Interviewer: The target is a DUF5606 domain-containing protein from a Bacteroidota bacterium, possibly just one domain of it.

Target sequence: MDLSKIVSIAGKPGLFKVTGQGKNSVLVESLIDGKRFPTFSHHRMSTLAEISIFTTSEDRPLKDVFKNIFKEMGEQLDFDAKKLSPEQLKEKFAIAVPDFNEDAVYQSDMKKVFIWYSQLTEKQMLDFSDESEEMPSPETDDSTEEKTEDQVS

Starting design, a 71-residue minibinder: QRLSQDEIFRLLLEVVRRYRRHARRLRRNGEVRRIYRRFRFAFRRMVLGGEENVRVDSRELRRFVRFLRSQ

In silico complex, binder last:
Amino acid sequence: MDLSKIVSIAGKPGLFKVTGQGKNSVLVESLIDGKRFPTFSHHRMSTLAEISIFTTSEDRPLKDVFKNIFKEMGEQLDFDAKKLSPEQLKEKFAIAVPDFNEDAVYQSDMKKVFIWYSQLTEKQMLDFSDESEEMPSPETDDSTEEKTEDQVS
Amino acid sequence: QRLSQDEIFRLLLEVVRRYRRHARRLRRNGEVRRIYRRFRFAFRRMVLGGEENVRVDSRELRRFVRFLRSQ
Repeated sequence: MDLSKIVSIAGKPGLFKVTGQGKNSVLVESLIDGKRFPTFSHHRMSTLAEISIFTTSEDRPLKDVFKNIFKEMGEQLDFDAKKLSPEQLKEKFAIAVPDFNEDAVYQSDMKKVFIWYSQLTEKQMLDFSDESEEMPSPETDDSTEEKTEDQVS
Repeated sequence: QRLSQDEIFRLLLEVVRRYRRHARRLRRNGEVRRIYRRFRFAFRRMVLGGEENVRVDSRELRRFVRFLRSQ
């Protein structure tokens, strides 16, 4: 799963995919309405690869959050995050990220994660072919884990 | 002196990108890691939270960006 070509732009609804590079711009296409336009330095744009969720230990990259949502809830969610009560939203989010930092992750963040997940799955932008459970497996935290931070948990 | 919120966003994004490039070395320095976490939190408020304005120390942010650029 590679989120480096999917971007969020402040003040603009939904997500965008990068379609090209201009002279001093990045070309994007809206996943909501398919409109294409250039983005410039004054746009507050970031890729989803730069986003993670605070946990009680190490931050969890958004790609790993999405993989766990797929594992626990499937490709299509059976709920609308915008319509859940605060308690219901927290319950759903705790399934996706059981160790999320309750002091640092707000209700609006939880909603955004689920809204983005649904938008991306509807456009078939997420690749779950490597979504096997071996990533959270305790077996991978053996003494050989000193090689990389990803292996240490 | 004071940075606009657009400038703050650009610098926070640069912080996230540059720290990630050298994360294995930089996270061993507890002070550097602690400073990074404050700026990354502010970055997430702007992106995930949709907050138009965040409060950050502009001089600290500029100094930390200069530090990261030298790595």

Where does it sit?

Designer: Its first two helices cover the target's stretch from Arg44 to Asp59 and reach the region from Ala104 to Trp116, a mix of charged and nonpolar surface. All structures and binding effects here come from computation, and none from experiment.

Interviewer: What happens to binding if we go with R45E?

Designer: It is predicted to get much weaker. The binder's Arg45, in helix 2, rests against target Tyr106 and forms a salt bridge with Asp109. Glutamate keeps neither contact and is probably repelled by that aspartate.

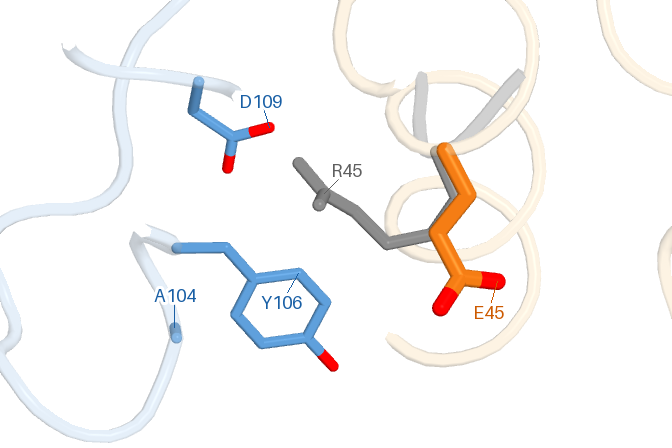
R45E near target Tyr106 and Asp109, with the old side chain gray, the new one orange and target residues blue. These views use one predicted model apiece and draw its polar contacts as dashes; the text counts only contacts that most of the models share.

Interviewer: What is the expected affinity change for R40L?

Designer: A large increase, making this candidate the current lead. In helix 2, the binder trades Arg40's salt bridge with target Asp59 for a leucine against Phe54. Binder Arg37 takes over that bridge and also meets Phe54, while Arg33 pairs with target Glu58. The gain plausibly comes from covering an aromatic ring while neighbors handle the charges.

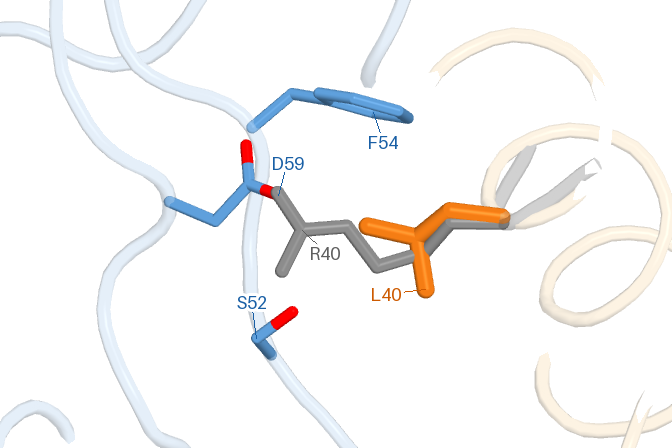
R40L near target Phe54 and Asp59, with the old binder laid onto the new pose.

Interviewer: How does D6L+R17Q+G49A alter the interaction?

Designer: The modelled interaction is diminished. In helix 1, Leu6 lies against target His42 and Arg44 but gives up the salt bridge to Arg44, and Gln17 replaces the bridge to Glu50 with a hydrogen bond. Ala49, like the glycine, only grazes the target. Lost charge pairing may explain it, though the mutations can't be separated.

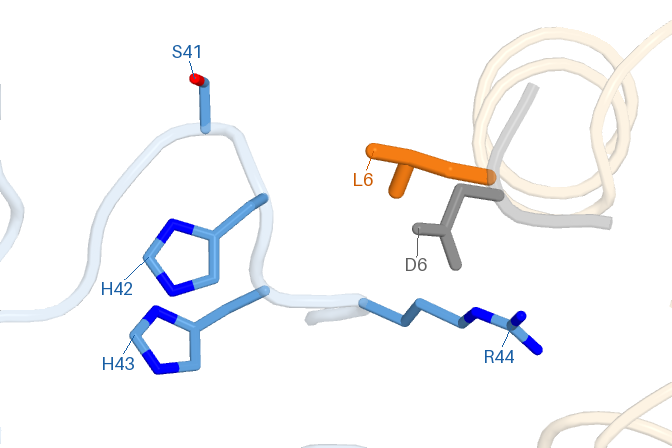
D6L beside target His42 and Arg44.

Interviewer: What happens with D6G+R24K+L40V?

Designer: Predicted binding is roughly unchanged, so the current lead stays. Binder Val40 still meets target Phe54, and neither residue at 24 makes a lasting contact. Gly6 loses the bridge to target Arg44, which suggests that pairing is dispensable.

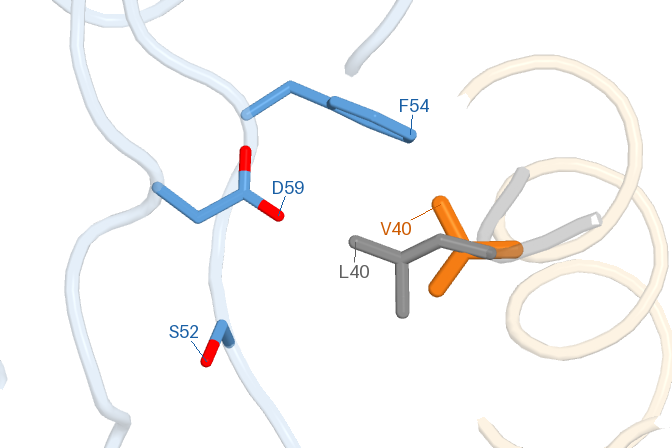
L40V near target Phe54 and Asp59.

Interviewer: What affinity change is expected for F41I?

Designer: A large decrease. The binder's Phe41, in helix 2, spans target Phe54 and Ala104. Isoleucine reaches only Phe54, and binder Arg33 loses its bridge to Glu58. The broad, flat ring apparently fills this space better than a shorter, branched chain.

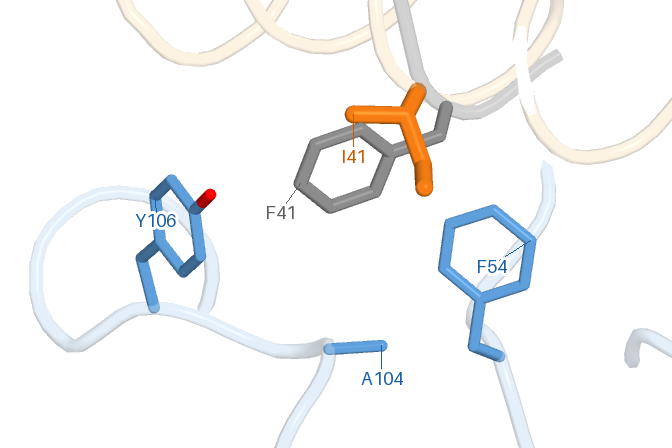
F41I among target Phe54, Ala104 and Tyr106.

Interviewer: How does F43V+R45K+L48R affect the interaction?

Designer: It is greatly diminished in the prediction, with no reliable placement of the binder. In the current lead, Phe43 touches target Ser46, Glu50 and Ile51, Arg45 pairs with Asp109, and Leu48 nestles among Ile51, Asp109, Lys112 and Trp116. Arginine could be unwelcome in that largely nonpolar pocket beside a lysine, but any of the mutations may contribute.

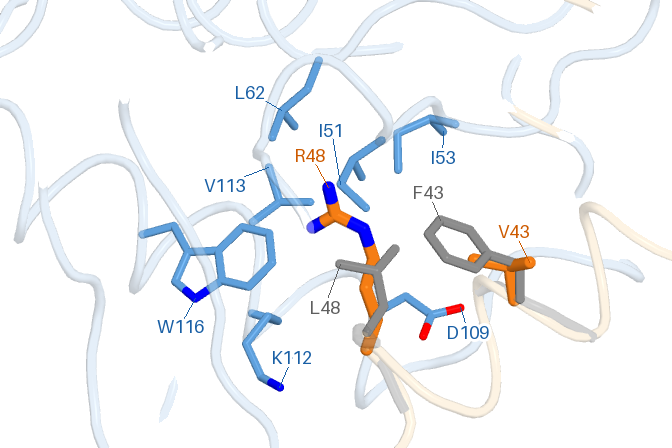
L48R and F43V, laid onto the earlier design's pose, near target Ile51, Lys112 and Trp116.

Interviewer: And if we go with F9M+R21E+R44P?

Designer: Predicted binding gets much weaker, and the docking is uncertain. In the current lead, Phe9 leans on target Arg44 and Met45, Arg21 has no regular partner, and the binder's own Arg44 hydrogen-bonds to target Ser52. Proline can't donate that bond and tends to break helices, making it a suspect, though an unproven one.

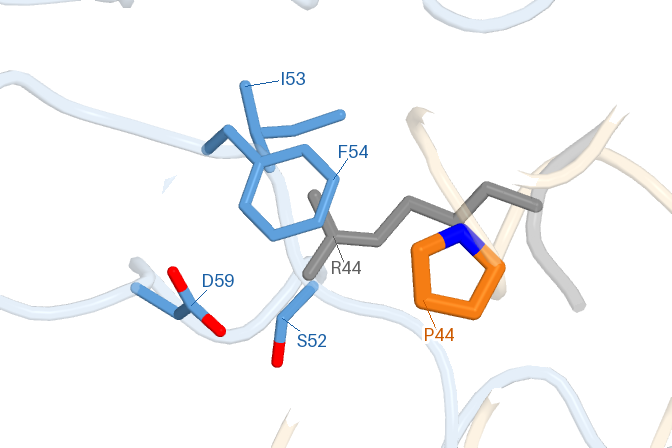
R44P near target Ser52, Ile53 and Phe54.

Interviewer: What is the expected affinity change for S70R?

Designer: None to speak of. This binder position, in helix 3, stays clear of the target with either side chain.

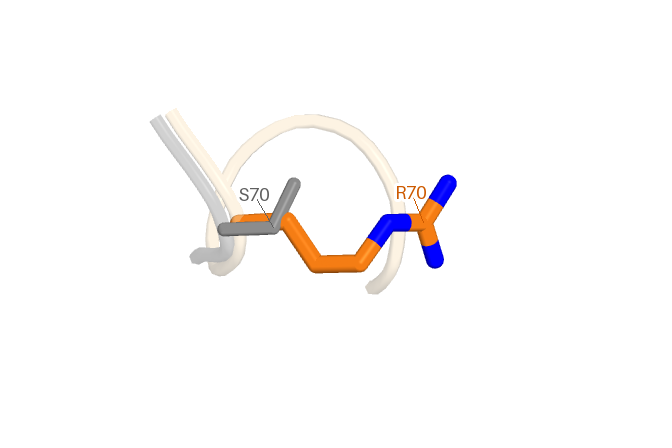
S70R, with no target residue close enough to draw.

Interviewer: What does R10H+R20Q+R44N do to the interaction?

Designer: The computed interaction is enhanced, and this candidate becomes the current lead. Where binder Arg10 only brushed target Ser41, histidine hydrogen-bonds to the backbone of Ser41 and His43. Gln20 and Asn44 retain the arginines' bonds to the backbone of target Ala49 and Ser52, although Asn44 gives up the other contacts there. Binder Arg37 adds a bond to Ser57's backbone. Shorter polar side chains may suit these backbone groups, but no single mutation can take the credit.

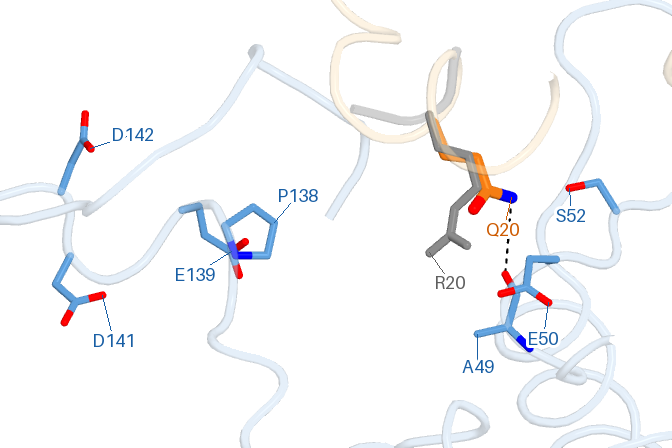
R20Q near target Ala49 and Glu50.

Interviewer: What happens to binding with L48W?

Designer: It is predicted to weaken. Tryptophan keeps leucine's pocket contacts and adds target Ile53 and Val113. However, binder His10 loses its bond to His43, and Phe41 loses touch with Tyr106. The bulky ring may nudge the binder out of position.

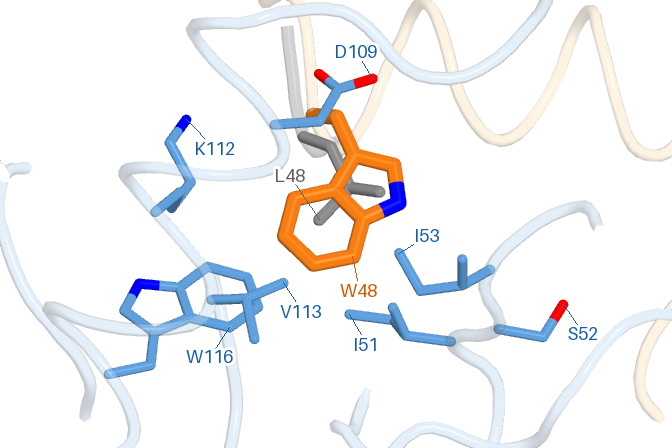
L48W among target Ile51, Ile53, Val113 and Trp116.

Interviewer: What affinity change is expected for F9R?

Designer: A decrease. The binder ring that lay against target Arg44 and Met45 becomes a positive charge close to Arg44, which probably repels it. Despite some new contacts elsewhere, binder His10 loses its backbone bonds and Leu13 leaves target Glu50.

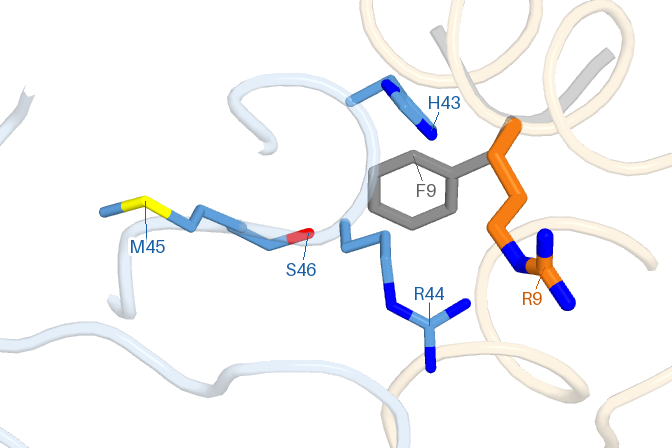
F9R beside target Arg44 and Met45.

Interviewer: How does N44D alter the interaction?

Designer: It is sharply diminished in the model, which finds no dependable binding arrangement. Binder Asn44 can donate a hydrogen bond to target Ser52's backbone. Aspartate is nearly the same shape, but lacks that donor and brings negative charge to an acidic region, which likely explains the loss.

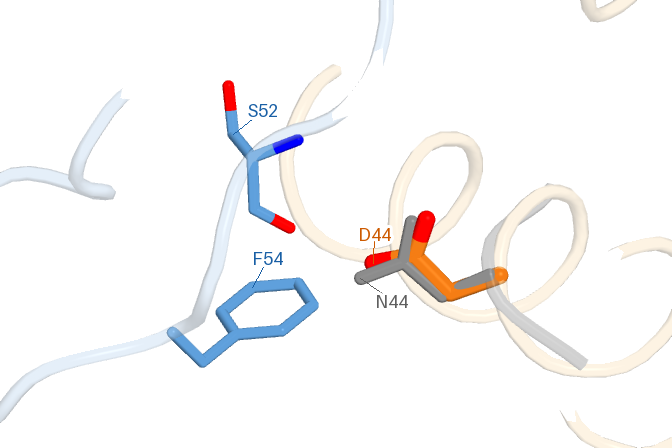
N44D, laid onto the earlier design's pose, near target Ser52 and Phe54.

Interviewer: And if we go with Q5L?

Designer: Predicted binding stays about the same, so it isn't kept. Leucine in helix 1 settles against target Arg44, which glutamine only skimmed. Meanwhile, binder Met46 and Glu52 lose their contacts with that arginine, and His10 its bond to His43, perhaps cancelling any gain.

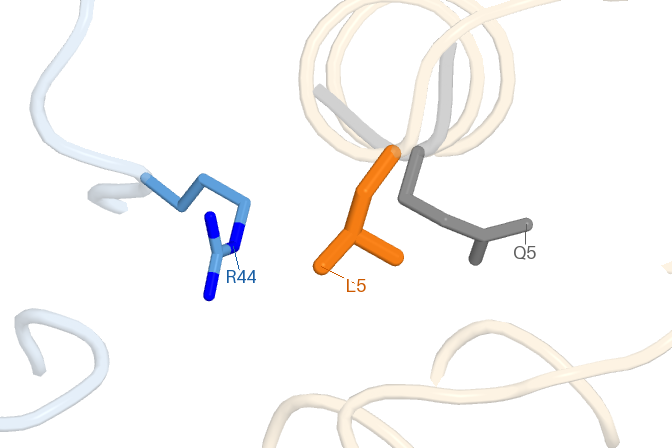
Q5L beside target Arg44.

Interviewer: What is the expected affinity change for Y36D+F43I+L48F?

Designer: A large decrease. In helix 2, Asp36 loses tyrosine's faint contact with target Asp59, and Ile43 loses phenylalanine's hold on Ser46 and Glu50. Phe48 reaches Ile53 and Val113 as tryptophan did, while binder Arg37 slips off Phe54. Pocket crowding and the missing ring at 43 could both matter.

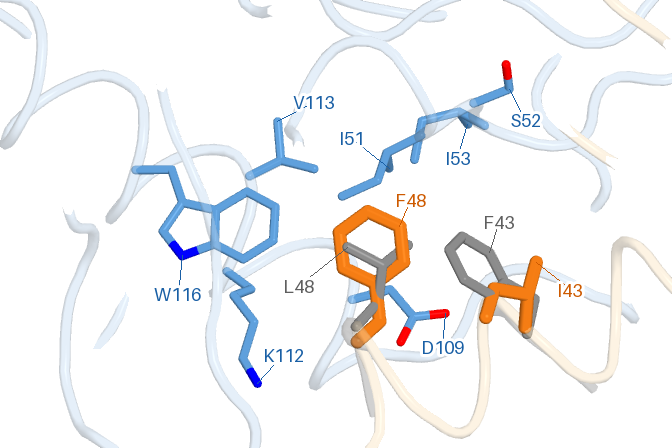
L48F and F43I, with target Ile51, Ile53, Val113 and Trp116.

Interviewer: How does F9D+M46L+L48I change the interaction?

Designer: The predicted interaction is much diminished. Binder Asp9 gains a salt bridge with target Arg44 but leaves Met45. Leu46 loses methionine's contact with that arginine, and binder Glu52 its backbone bond to it. Ile48 keeps leucine's partners. The new charge pair seems insufficient to offset those losses.

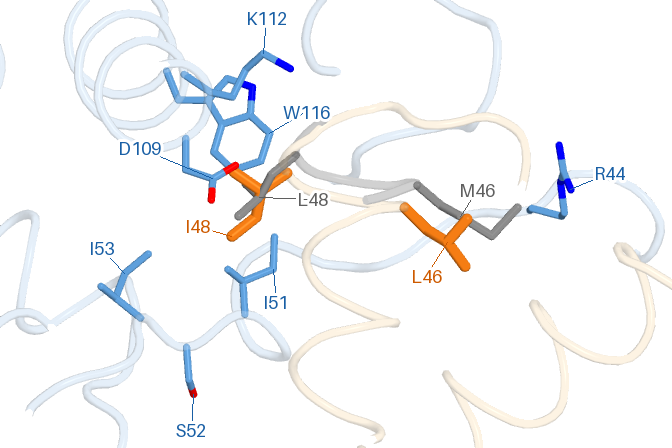
L48I and M46L near target Arg44, Ile51 and Trp116.

Interviewer: What happens to binding with F9V+L40I+G49M?

Designer: It is predicted to get far weaker, with no trustworthy pose. In the current lead, Phe9 covers target Arg44 and Met45, Leu40 meets Phe54 and Asp59, and Gly49 sits at the edge of Ser108 and Asp109. Valine may cover too little, or methionine may crowd, but the contacts can't settle it.

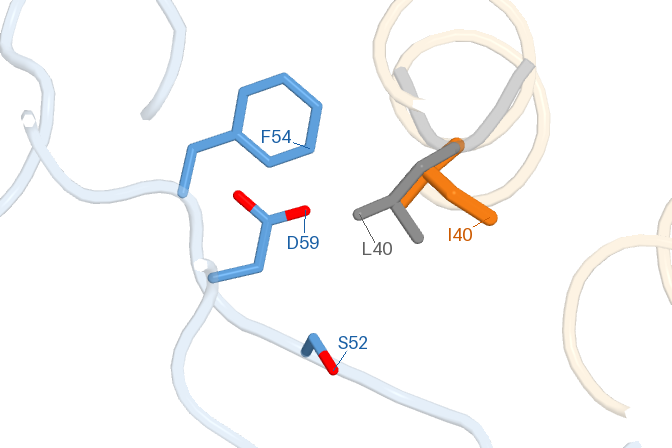
L40I near target Phe54 and Asp59.

Interviewer: Which design comes out best overall?

Designer: The one carrying R10H+R20Q+R40L+R44N. It has a confidently modelled interface and far better predicted binding than the start.

Final sequence: QRLSQDEIFHLLLEVVRRYQRHARRLRRNGEVRRIYRRFLFAFNRMVLGGEENVRVDSRELRRFVRFLRSQ

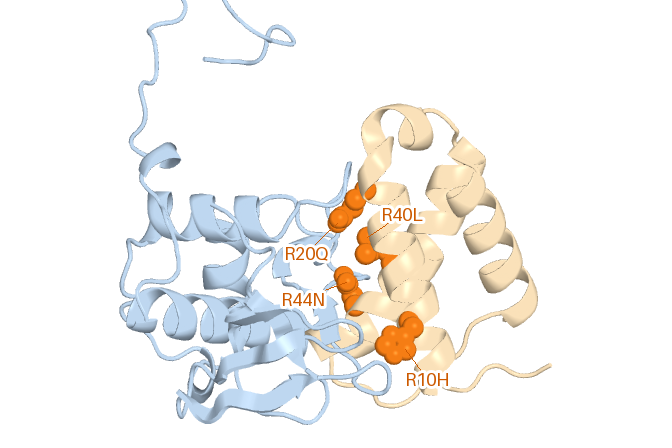
The whole final complex, with the target pale blue, the binder pale orange and side chains that differ from the start as orange spheres.

Interviewer: So what does this target want from a binder?

Designer: The predictions favor a nonpolar center on helix 2: leucine or perhaps valine at binder position 40, Phe41 over target Phe54 and Ala104, and Leu48 in the pocket by Ile51 and Trp116. They also favor keeping binder Phe9 against target Arg44 and Met45 and, less certainly, Phe43 against Ser46.

Around that center, they favor binder Arg45 facing target Asp109, with Arg17 and Arg33 pairing with Glu50 and Glu58. Binder His10, Gln20 and Asn44, supported as a group, supply hydrogen bonds to the target's backbone. Avoid acidic residues at binder positions 44 and 45, positive charge at 9, a smaller branched residue at 41 and bulky rings at 48.